Reading an antibody interface on a bacterial monooxygenase

The target is an antibiotic biosynthesis monooxygenase from Acetobacteraceae, possibly a single domain of it.

Target sequence: MSERTAFVVIAEFVARPERMGDFLVECRADAASSVGLEPGCRSFDAVVPDDAPDHVVLYEVYDSAAAFAAHKATAHYARFAQAVAEMTVGTPVVRSCTRVG

The binder is an antibody Fv, and its starting sequence is: VH: QVQLQQPGADLVRPGVSVKLSCKASGYTFTDHAINWVKQRPGQGLEWIGMIEPGDGSTRLSQKFKDKATLTVDKSSSTAYMQLSSPTSEDSAVYYCARTAPGSGIFAYWGQGTLVTVSA VL: DIVLTQSPASLTVSLGQRATISCRASKSLTVLEFNFLEWYQQKPGQPPKLLIYRASNLESGIPARFSGSGSRTDFTLTINPVEADDVATYYCQQTFTTPRTFGGGTKLEIK

This is the structural model for those sequences.
């Protein structure tokens, strides 16, 4: 039996300088809720590039595209979207990815 | 079950600060921001600002930063807005509003306090 | 500050007809496929009442004849069919950022 294919999402945000701390709280809350409440969320990591301290990159692993669609239907995702609207600048870069390793 | 109770009216002399109250019930007071909104007679709605009852932090619109002071009393689950140096321009209905869970949406409103600043 | 421009300022319709109210934002209110725009109804002497949240979601207890649509900068509230109880002023509000801002309002009357 083949293993379930991982569905990977990489999202990048630029926080407003005065809101970075608040945004990290919201990123951690979204990560914790996603892993804790969504059976289809395998992992959810938030990282800050050392050379871009106002950026946050989310590395999210789901069971499937359907699992990611379910993630987008959750209340904690709606809360996170509100935080992005209030605390970030520009358009977020969100990519679905094929895991090759 | 969520309720925000405000006094119906307050008559204020010019220049005498007034403190408006908004008593919350039916939920955990410190879990949700309280927003304040001004509406002059026959006119539209204007956001004044918000307060997080848990730590007392505030956000005020620029127009109101020198006019309004937002505070809370956690022991009585009451939010307050003080208007400093009222003028006739401050005569309005003042609403408090609470967000819906997990959002910035004003789902719960008080009945409003009509402030009249008389000469 | 994000400016919301509502049109028309007032609207007169017959009972049973369709009313359409427009709200245009000075900046896109869309992020992650959410539209951070709300619609409220206000009757004289009452606080605003939430009708539609995030542009198109009907609030619990609101009749299905109210609907919202739109994205980015252009949003619409539709009342179809209009009933006598709908005589009120309607406001859009953005919750995209602080300061929160409201449209100027649209007064709905029945002829």
């Amino acid at each position: 039996m083949s293993e379930r294919t991982a569905f990977v999402v990489i999202a990048e945000f630029v926080a407003r300088p005065e809101r970075m701390g608040d945004f990290l709280v919201e990123c951690r809350a979204d990560a914790a809720s996603s892993v804790g409440l969504e059976p289809g969320c395998r992992s959810f990591d938030a990282v800050v590039p050392d050379d871009a301290p106002d950026h946050v990159v989310l590395y999210e692993v789901y069971d499937s595209a359907a699992a990611f669609a379910a993630h987008k239907a959750t209340a904690h995702y709606a809360r996170f979207a509100q935080a992005v609207a209030e605390m970030t600048v520009g358009t977020p870069v969100v990519r679905s990815c094929t895991r090759v390793g | 079950q969520v309720q925000l109770q405000q006094p119906g009216a307050d008559l204020v002399r010019p220049g005498v600060s007034v403190k408006l109250s908004c008593k919350a019930s039916g939920y955990t007071f410190t879990d949700h921001a309280i927003n304040w909104v001004k509406q002059r007679p026959g006119q539209g709605l204007e956001w004044i600002g918000m307060i997080e009852p848990g730590d007392g932090s505030t956000r005020l619109s620029q127009k109101f930063k020198d006019k309004a002071t937002l505070t809370v009393d956690k022991s009585s689950s009451t939010a307050y807005m003080q208007l400093s140096s009222p003028t006739s321009e401050d005569s309005a209905v003042y609403y408090c509003a609470r967000t819906a869970p997990g959002s910035g949406i004003f789902a719960y409103w008080g009945q409003g306090t009509l402030v009249t600043v008389s000469a | 500050d994000i400016v919301l421009t509502q049109s028309p300022a007032s609207l007169t319709v017959s009972l049973g007809q369709r009313a359409t109210i427009s709200c245009r934002a000075s900046k896109s209110l869309t992020v992650l496929e959410f539209n951070f725009l709300e619609w409220y109804q206000q009757k004289p002497g009452q606080p605003p009442k939430l009708l539609i949240y995030r542009a198109s979601n009907l609030e619990s207890g609101i009749p299905a004849r109210f609907s919202g649509s739109g994205s980015r900068t252009d949003f619409t509230l539709t009342i179809n069919p209009v009933e006598a109880d709908d005589v009120a002023t309607y406001y859009c509000q953005q919750t995209f950022t602080t300061p929160r801002t409201f449209g100027g309002g649209t007064k709905l009357e029945i002829k």

The site is a largely helical surface running from K72 to E86, together with the strand residues F13 and V94 and the loop residues R19 and P92. Binder residues carry H: for the heavy chain or L: for the light chain, and residues without a prefix belong to the target. Numbering is sequential along each chain rather than by an antibody scheme.

All structures here are predicted, and every binding outcome is computed from them rather than measured. Each variant is made from the working design, the best one so far, and compared with it.

1. Does combining H:R59T, L:F34R and L:T97L reduce the binder's predicted affinity? Yes, it seems to fall sharply. In the working design, H:R59 lies near the similarly positive R19, L:F34 rests against Y77, A78 and A81, and L:T97 brushes E86. The variant cannot be placed reliably on the target, so its contacts are unknown. Putting a charge on the nonpolar patch under L:F34 is a plausible cost, but the three mutations cannot be separated.

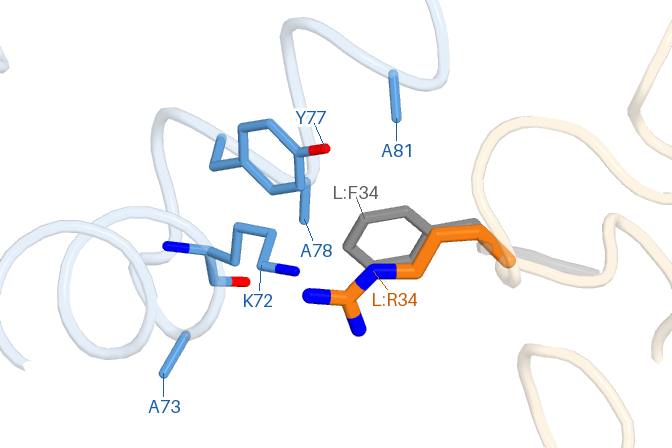
L:F34R overlaid on the earlier design's pose near Y77, A78 and A81, with the old side chain gray, the new one orange and target residues blue. These views use one predicted model apiece and draw its polar contacts as dashes; some don't hold up in repeat predictions, and the text doesn't count them.

2. Is predicted binding enhanced by the L:E33K variant? No, it is greatly diminished. L:E33, in CDR-L1, forms a salt bridge with K72. Lysine replaces that attraction with two neighboring positive charges, and L:V31 also loses its contact with P92. Because this mutation comes alone, it is good evidence that the charge facing K72 matters.

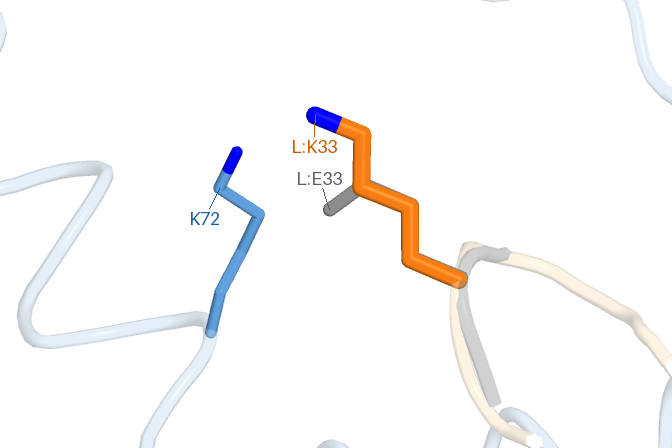
L:E33K beside K72.

3. True or false: H:S103N with L:F36M and L:R100S strengthens predicted binding. False; it gets much weaker. Beforehand, H:S103 grazes Q82, L:F36 covers A81, Q82 and A85, and L:R100 pairs with E86. No dependable complex emerges for the variant. Serine cannot keep the ion pair and methionine lacks the flat ring, so either loss could contribute.

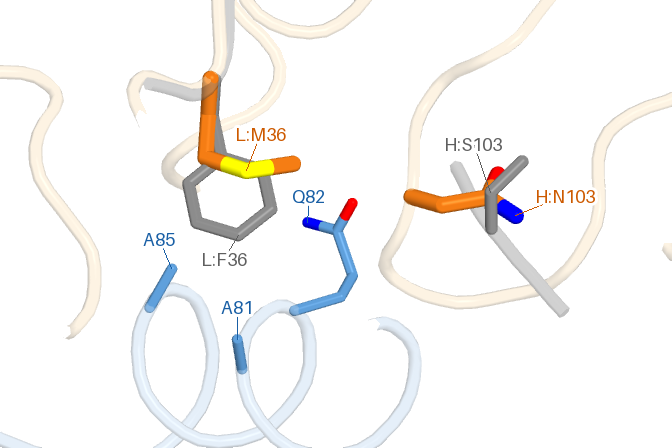
L:F36M and H:S103N overlaid on the earlier design's pose, with A81, Q82 and A85.

4. After L:F96Y and L:R100Y, is the binder expected to bind more or less avidly? Less avidly, it seems. Both sit in CDR-L3. L:Y96 keeps the contact with A85, but L:Y100 only skims Q82 and E86, where arginine makes a salt bridge. L:L32 gains a backbone hydrogen bond to Y77, while L:V31 slips off P92 and L:F36 off A85. The missing ion pair is a likely cause, though it is not tested alone.

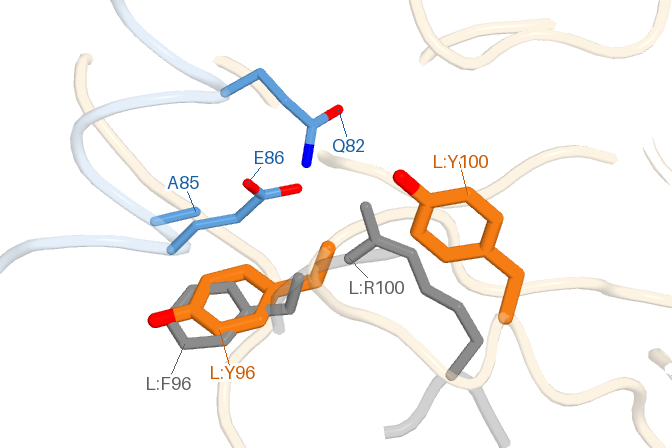
L:F96Y and L:R100Y with Q82, A85 and E86.

5. Answer with up, down, or flat: how do H:G102L and L:F36Y together affect predicted binding? Down, and steeply. H:G102, in CDR-H3, lightly touches R79, and L:F36 lies over A81, Q82 and A85. The variant's position on the target is too uncertain to read. Leucine may restrict the glycine's loop, or the added hydroxyl may crowd the helix.

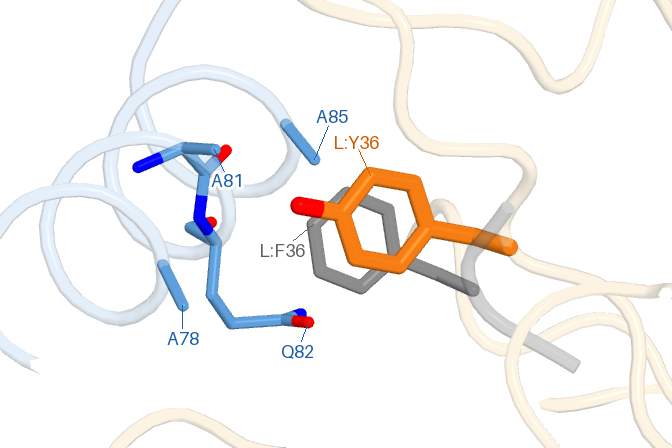
L:F36Y with A78, A81, Q82 and A85.

6. Does L:F96W reduce the binder's computed affinity? Yes, and by a wide margin. L:F96 sits against A85, whereas the tryptophan variant yields no trustworthy complex. Tyrosine keeps that contact in variant 4, which suggests that there is room for a single ring but not for the broader indole.

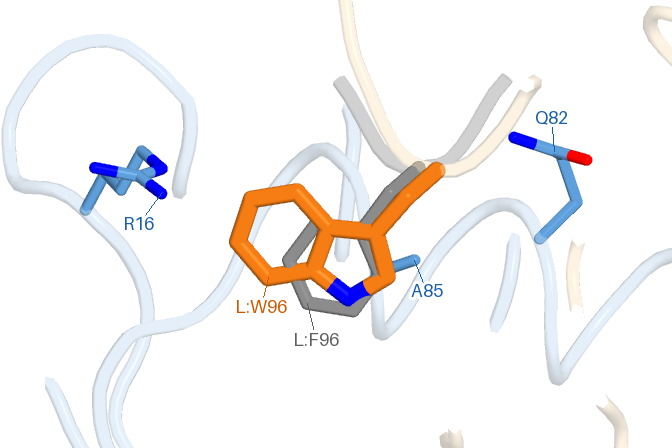
L:F96W with R16, Q82 and A85.

7. Is modelled binding enhanced by the H:S103F variant? No, it is diminished. The serine in CDR-H3 just reaches Q82, while phenylalanine settles against A78. That new contact does not explain the decline. A large ring may strain the loop, and an added contact need not mean a better interface.

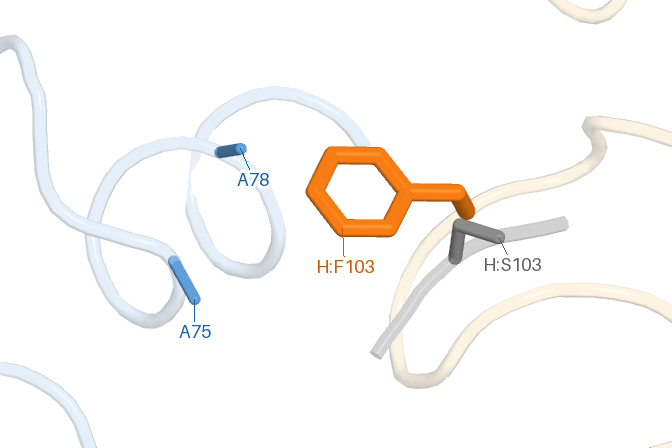
H:S103F with A75 and A78.

8. True or false: L:L32V with L:E33D strengthens predicted binding. False; it becomes far weaker. L:L32 nestles in a hydrophobic pocket formed by F13, F80, A81, V84 and P92, and its neighbor L:E33 pairs with K72. The variant has no credible placement. Both side chains become shorter, so either could fall short of its partners even though its chemical character is kept.

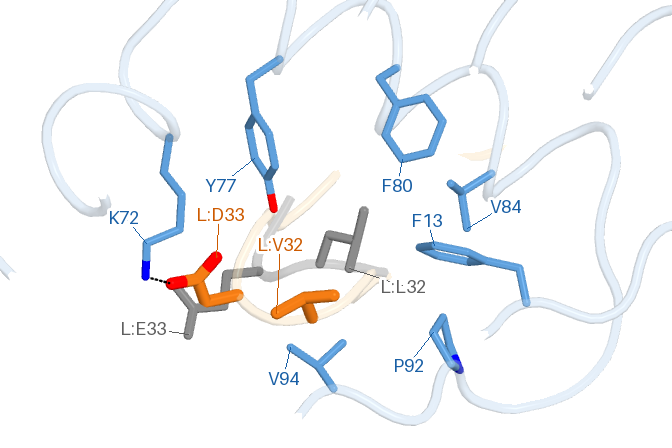
L:L32V and L:E33D with F13, K72, F80, V84 and P92.

9. After L:F34M, does the model have the binder binding more or less avidly? Apparently neither; binding looks unchanged. Methionine covers Y77, A78 and A81 just as phenylalanine does. L:L32 and L:F96 gain backbone hydrogen bonds to Y77 and Q82, respectively, while L:F36 loses A85. This patch seems to accept a nonpolar side chain without needing a ring. The working design keeps L:F34.

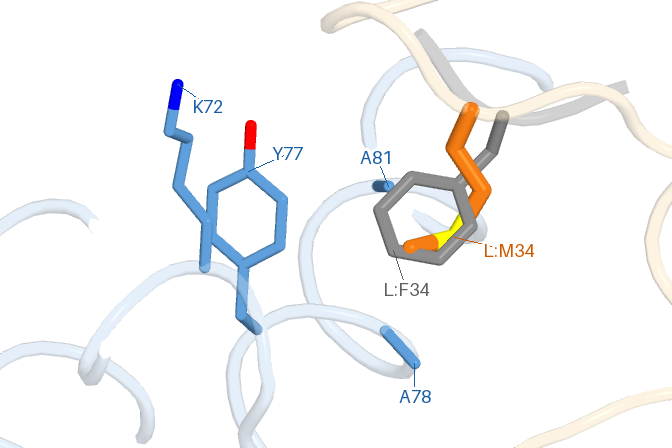
L:F34M with Y77, A78 and A81.

10. Up, down, or flat: how do H:G102D, L:V31G and L:E33D affect computed binding? Down. H:D102 only brushes A75 and R79, adding little to the glycine's faint contact. L:G31 gives up valine's contacts with V84, A85 and P92 and merely grazes A81. L:D33 keeps the salt bridge to K72, leans on K72 and Y77, and hydrogen-bonds to Y77. An unfavorable approach of L:K27 to R16 also disappears.

Losing the side chain at L:31 is a possible cost, though it is not isolated. Since aspartate can reach K72, L:L32V becomes the likelier problem in variant 8.

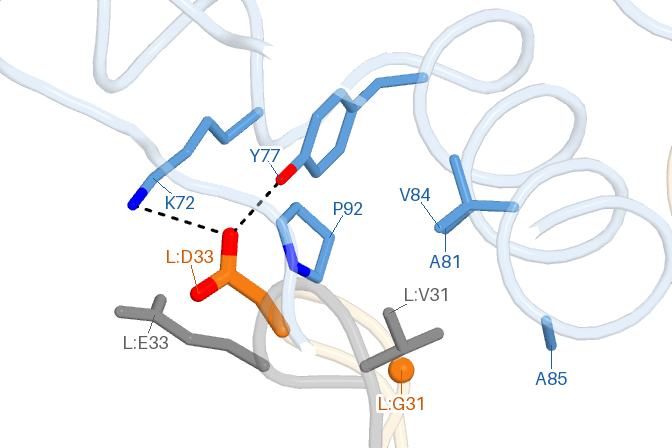
L:V31G and L:E33D with K72, Y77, V84, A85 and P92.

11. Does the combination of H:S103K, L:L32F and L:F36N reduce predicted affinity? Yes, it seems to drop severely. The mutations replace a serine at the edge of Q82, the leucine in the pocket and the ring over A81, Q82 and A85. The resulting complex is too uncertain to show new contacts. Phenylalanine may overfill the pocket, and asparagine is a poor cover for alanines, but no single cause is established.

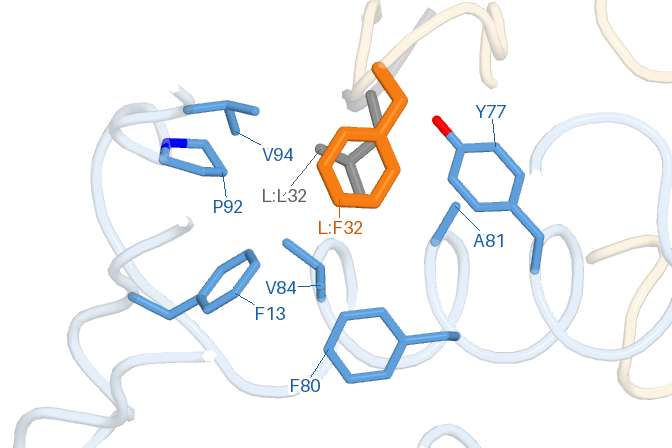
L:L32F with F13, F80, V84 and P92.

12. Is predicted binding enhanced by the L:T97I variant? Yes, it is enhanced. The threonine in CDR-L3 scarcely meets E86, whereas isoleucine rests against it. Isoleucine keeps threonine's branched shape and adds nonpolar surface, which probably suits the carbon stem of the glutamate. Leucine appears here in variant 1, but its companion mutations obscure its own effect. L:T97I enters the working design.

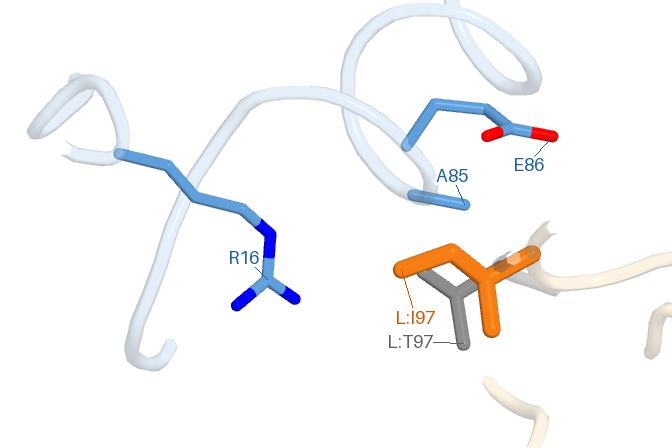
L:T97I with R16, A85 and E86.

13. True or false: L:L32I strengthens computed binding. False; it gets dramatically weaker. In the working design, L:L32 touches F13, Y77, F80, A81, V84 and P92, while the isoleucine variant finds no convincing position. The two residues have the same atoms, but isoleucine branches closer to the backbone. The pocket therefore appears to select for shape, in keeping with the poor showing of the variants carrying valine or phenylalanine here.

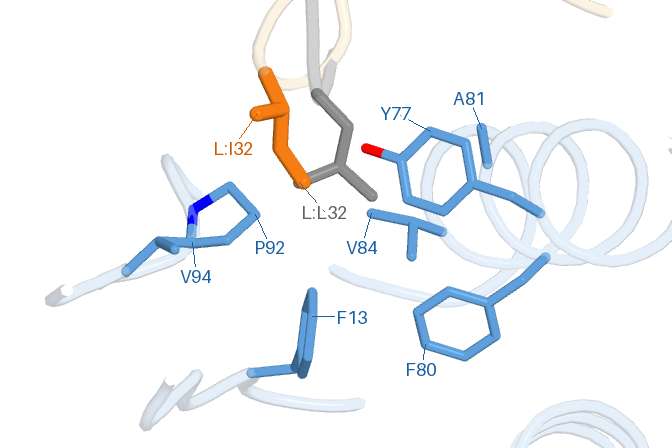
L:L32I with F13, Y77, F80, V84 and P92.

14. After L:V31I and L:F34L, is the binder predicted to bind more or less avidly? More avidly, it seems. L:I31 adds A81 to valine's contacts with V84, A85 and P92, while L:L34 keeps Y77 and A78 but releases A81. L:L32 gains a backbone hydrogen bond to Y77 and L:I97 reaches A85, although L:L32 loses V84 and L:F36 loses A85. The loop may fit the helix better overall, but neither mutation can take the credit alone. Both are carried forward.

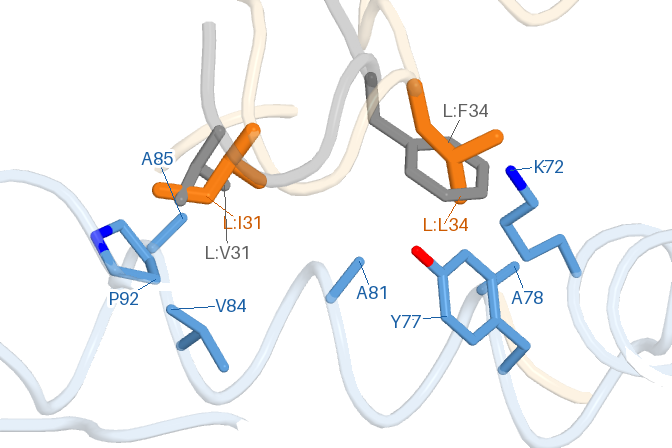
L:V31I and L:F34L with Y77, A78, A81, V84, A85 and P92.

15. Up, down, or flat: how does L:L34Q affect modelled binding? Down. Leucine lies against Y77 and A78. Glutamine contacts Y77 and A81 and hydrogen-bonds to the backbone of K72, but leaves A78. L:L32 regains V84, while L:I97 loses A85 and L:T98 loses a backbone hydrogen bond to E86. The new bond probably fails to repay the cost of burying a polar amide where phenylalanine, methionine and leucine are all accepted.

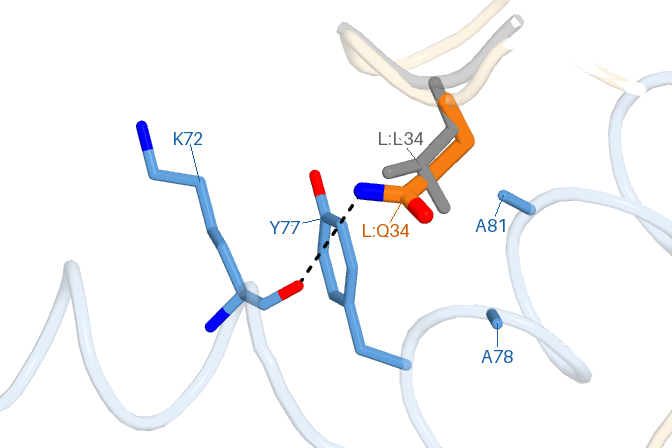
L:L34Q with K72, Y77, A78 and A81.

16. Does combining H:P101E, L:I31A and L:R54I reduce predicted affinity? No, affinity seems to increase. H:P101 has no consistent target contact, and the glutamate only grazes A75. L:A31 keeps A85 but gives up A81, V84 and P92, while L:L32 regains V84. In CDR-L2, both L:R54 and L:I54 merely brush A78.

These contacts do not readily explain the gain. Adding an acid and removing an arginine may suit a site bearing K72 and R79, or alanine may let L:L32 settle better. All three mutations are kept, with their individual effects unresolved.

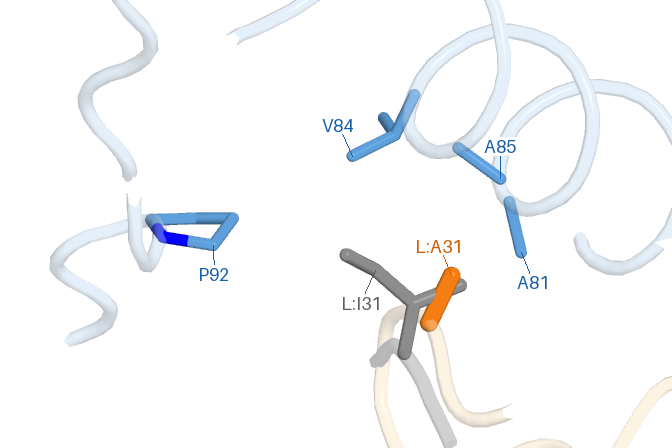
L:I31A with A81, V84, A85 and P92.

Variant 16 is the best design overall. It differs from the start by H:P101E, L:V31A, L:F34L, L:R54I and L:T97I, with a confidently modelled interface and far better predicted binding.

Final sequence: VH: QVQLQQPGADLVRPGVSVKLSCKASGYTFTDHAINWVKQRPGQGLEWIGMIEPGDGSTRLSQKFKDKATLTVDKSSSTAYMQLSSPTSEDSAVYYCARTAEGSGIFAYWGQGTLVTVSA VL: DIVLTQSPASLTVSLGQRATISCRASKSLTALELNFLEWYQQKPGQPPKLLIYIASNLESGIPARFSGSGSRTDFTLTINPVEADDVATYYCQQTFITPRTFGGGTKLEIK

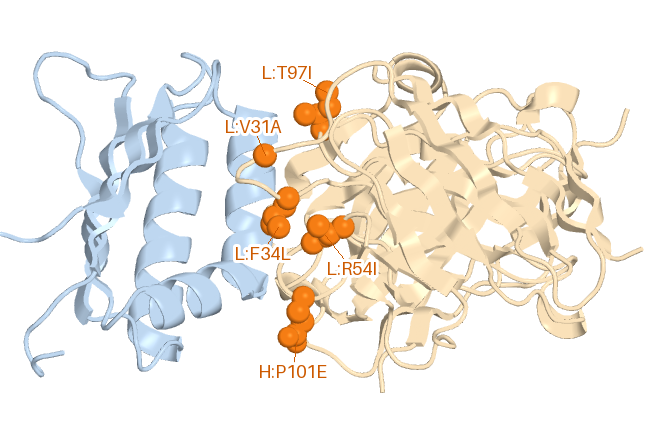
The final complex, with the target pale blue, the binder pale orange and the side chains that differ from the start as orange spheres.

The predictions favor an interface carried mainly by CDR-L1 and CDR-L3. They call for leucine at L:32, in the pocket lined by F13, Y77, F80, A81, V84 and P92, and an acidic residue at L:33 facing K72. They favor a nonpolar side chain at L:34 over Y77 and A78, phenylalanine at L:96 against A85, and isoleucine at L:97 against A85 and E86. L:31 appears to accept small or larger aliphatic residues.

L:F36 over A81 and Q82, and L:R100 paired with E86, also look worth keeping, though each is changed only alongside other mutations. The heavy chain supports the final model through backbone hydrogen bonds from H:G102 to R79 and H:G104 to Q82, and through a salt bridge from H:R59 to E86, despite that arginine's closeness to R19.

The predictions argue against a positive charge facing K72, a different shape in the leucine pocket, a polar side chain at L:34, tryptophan at L:96 and a bulky ring at H:103.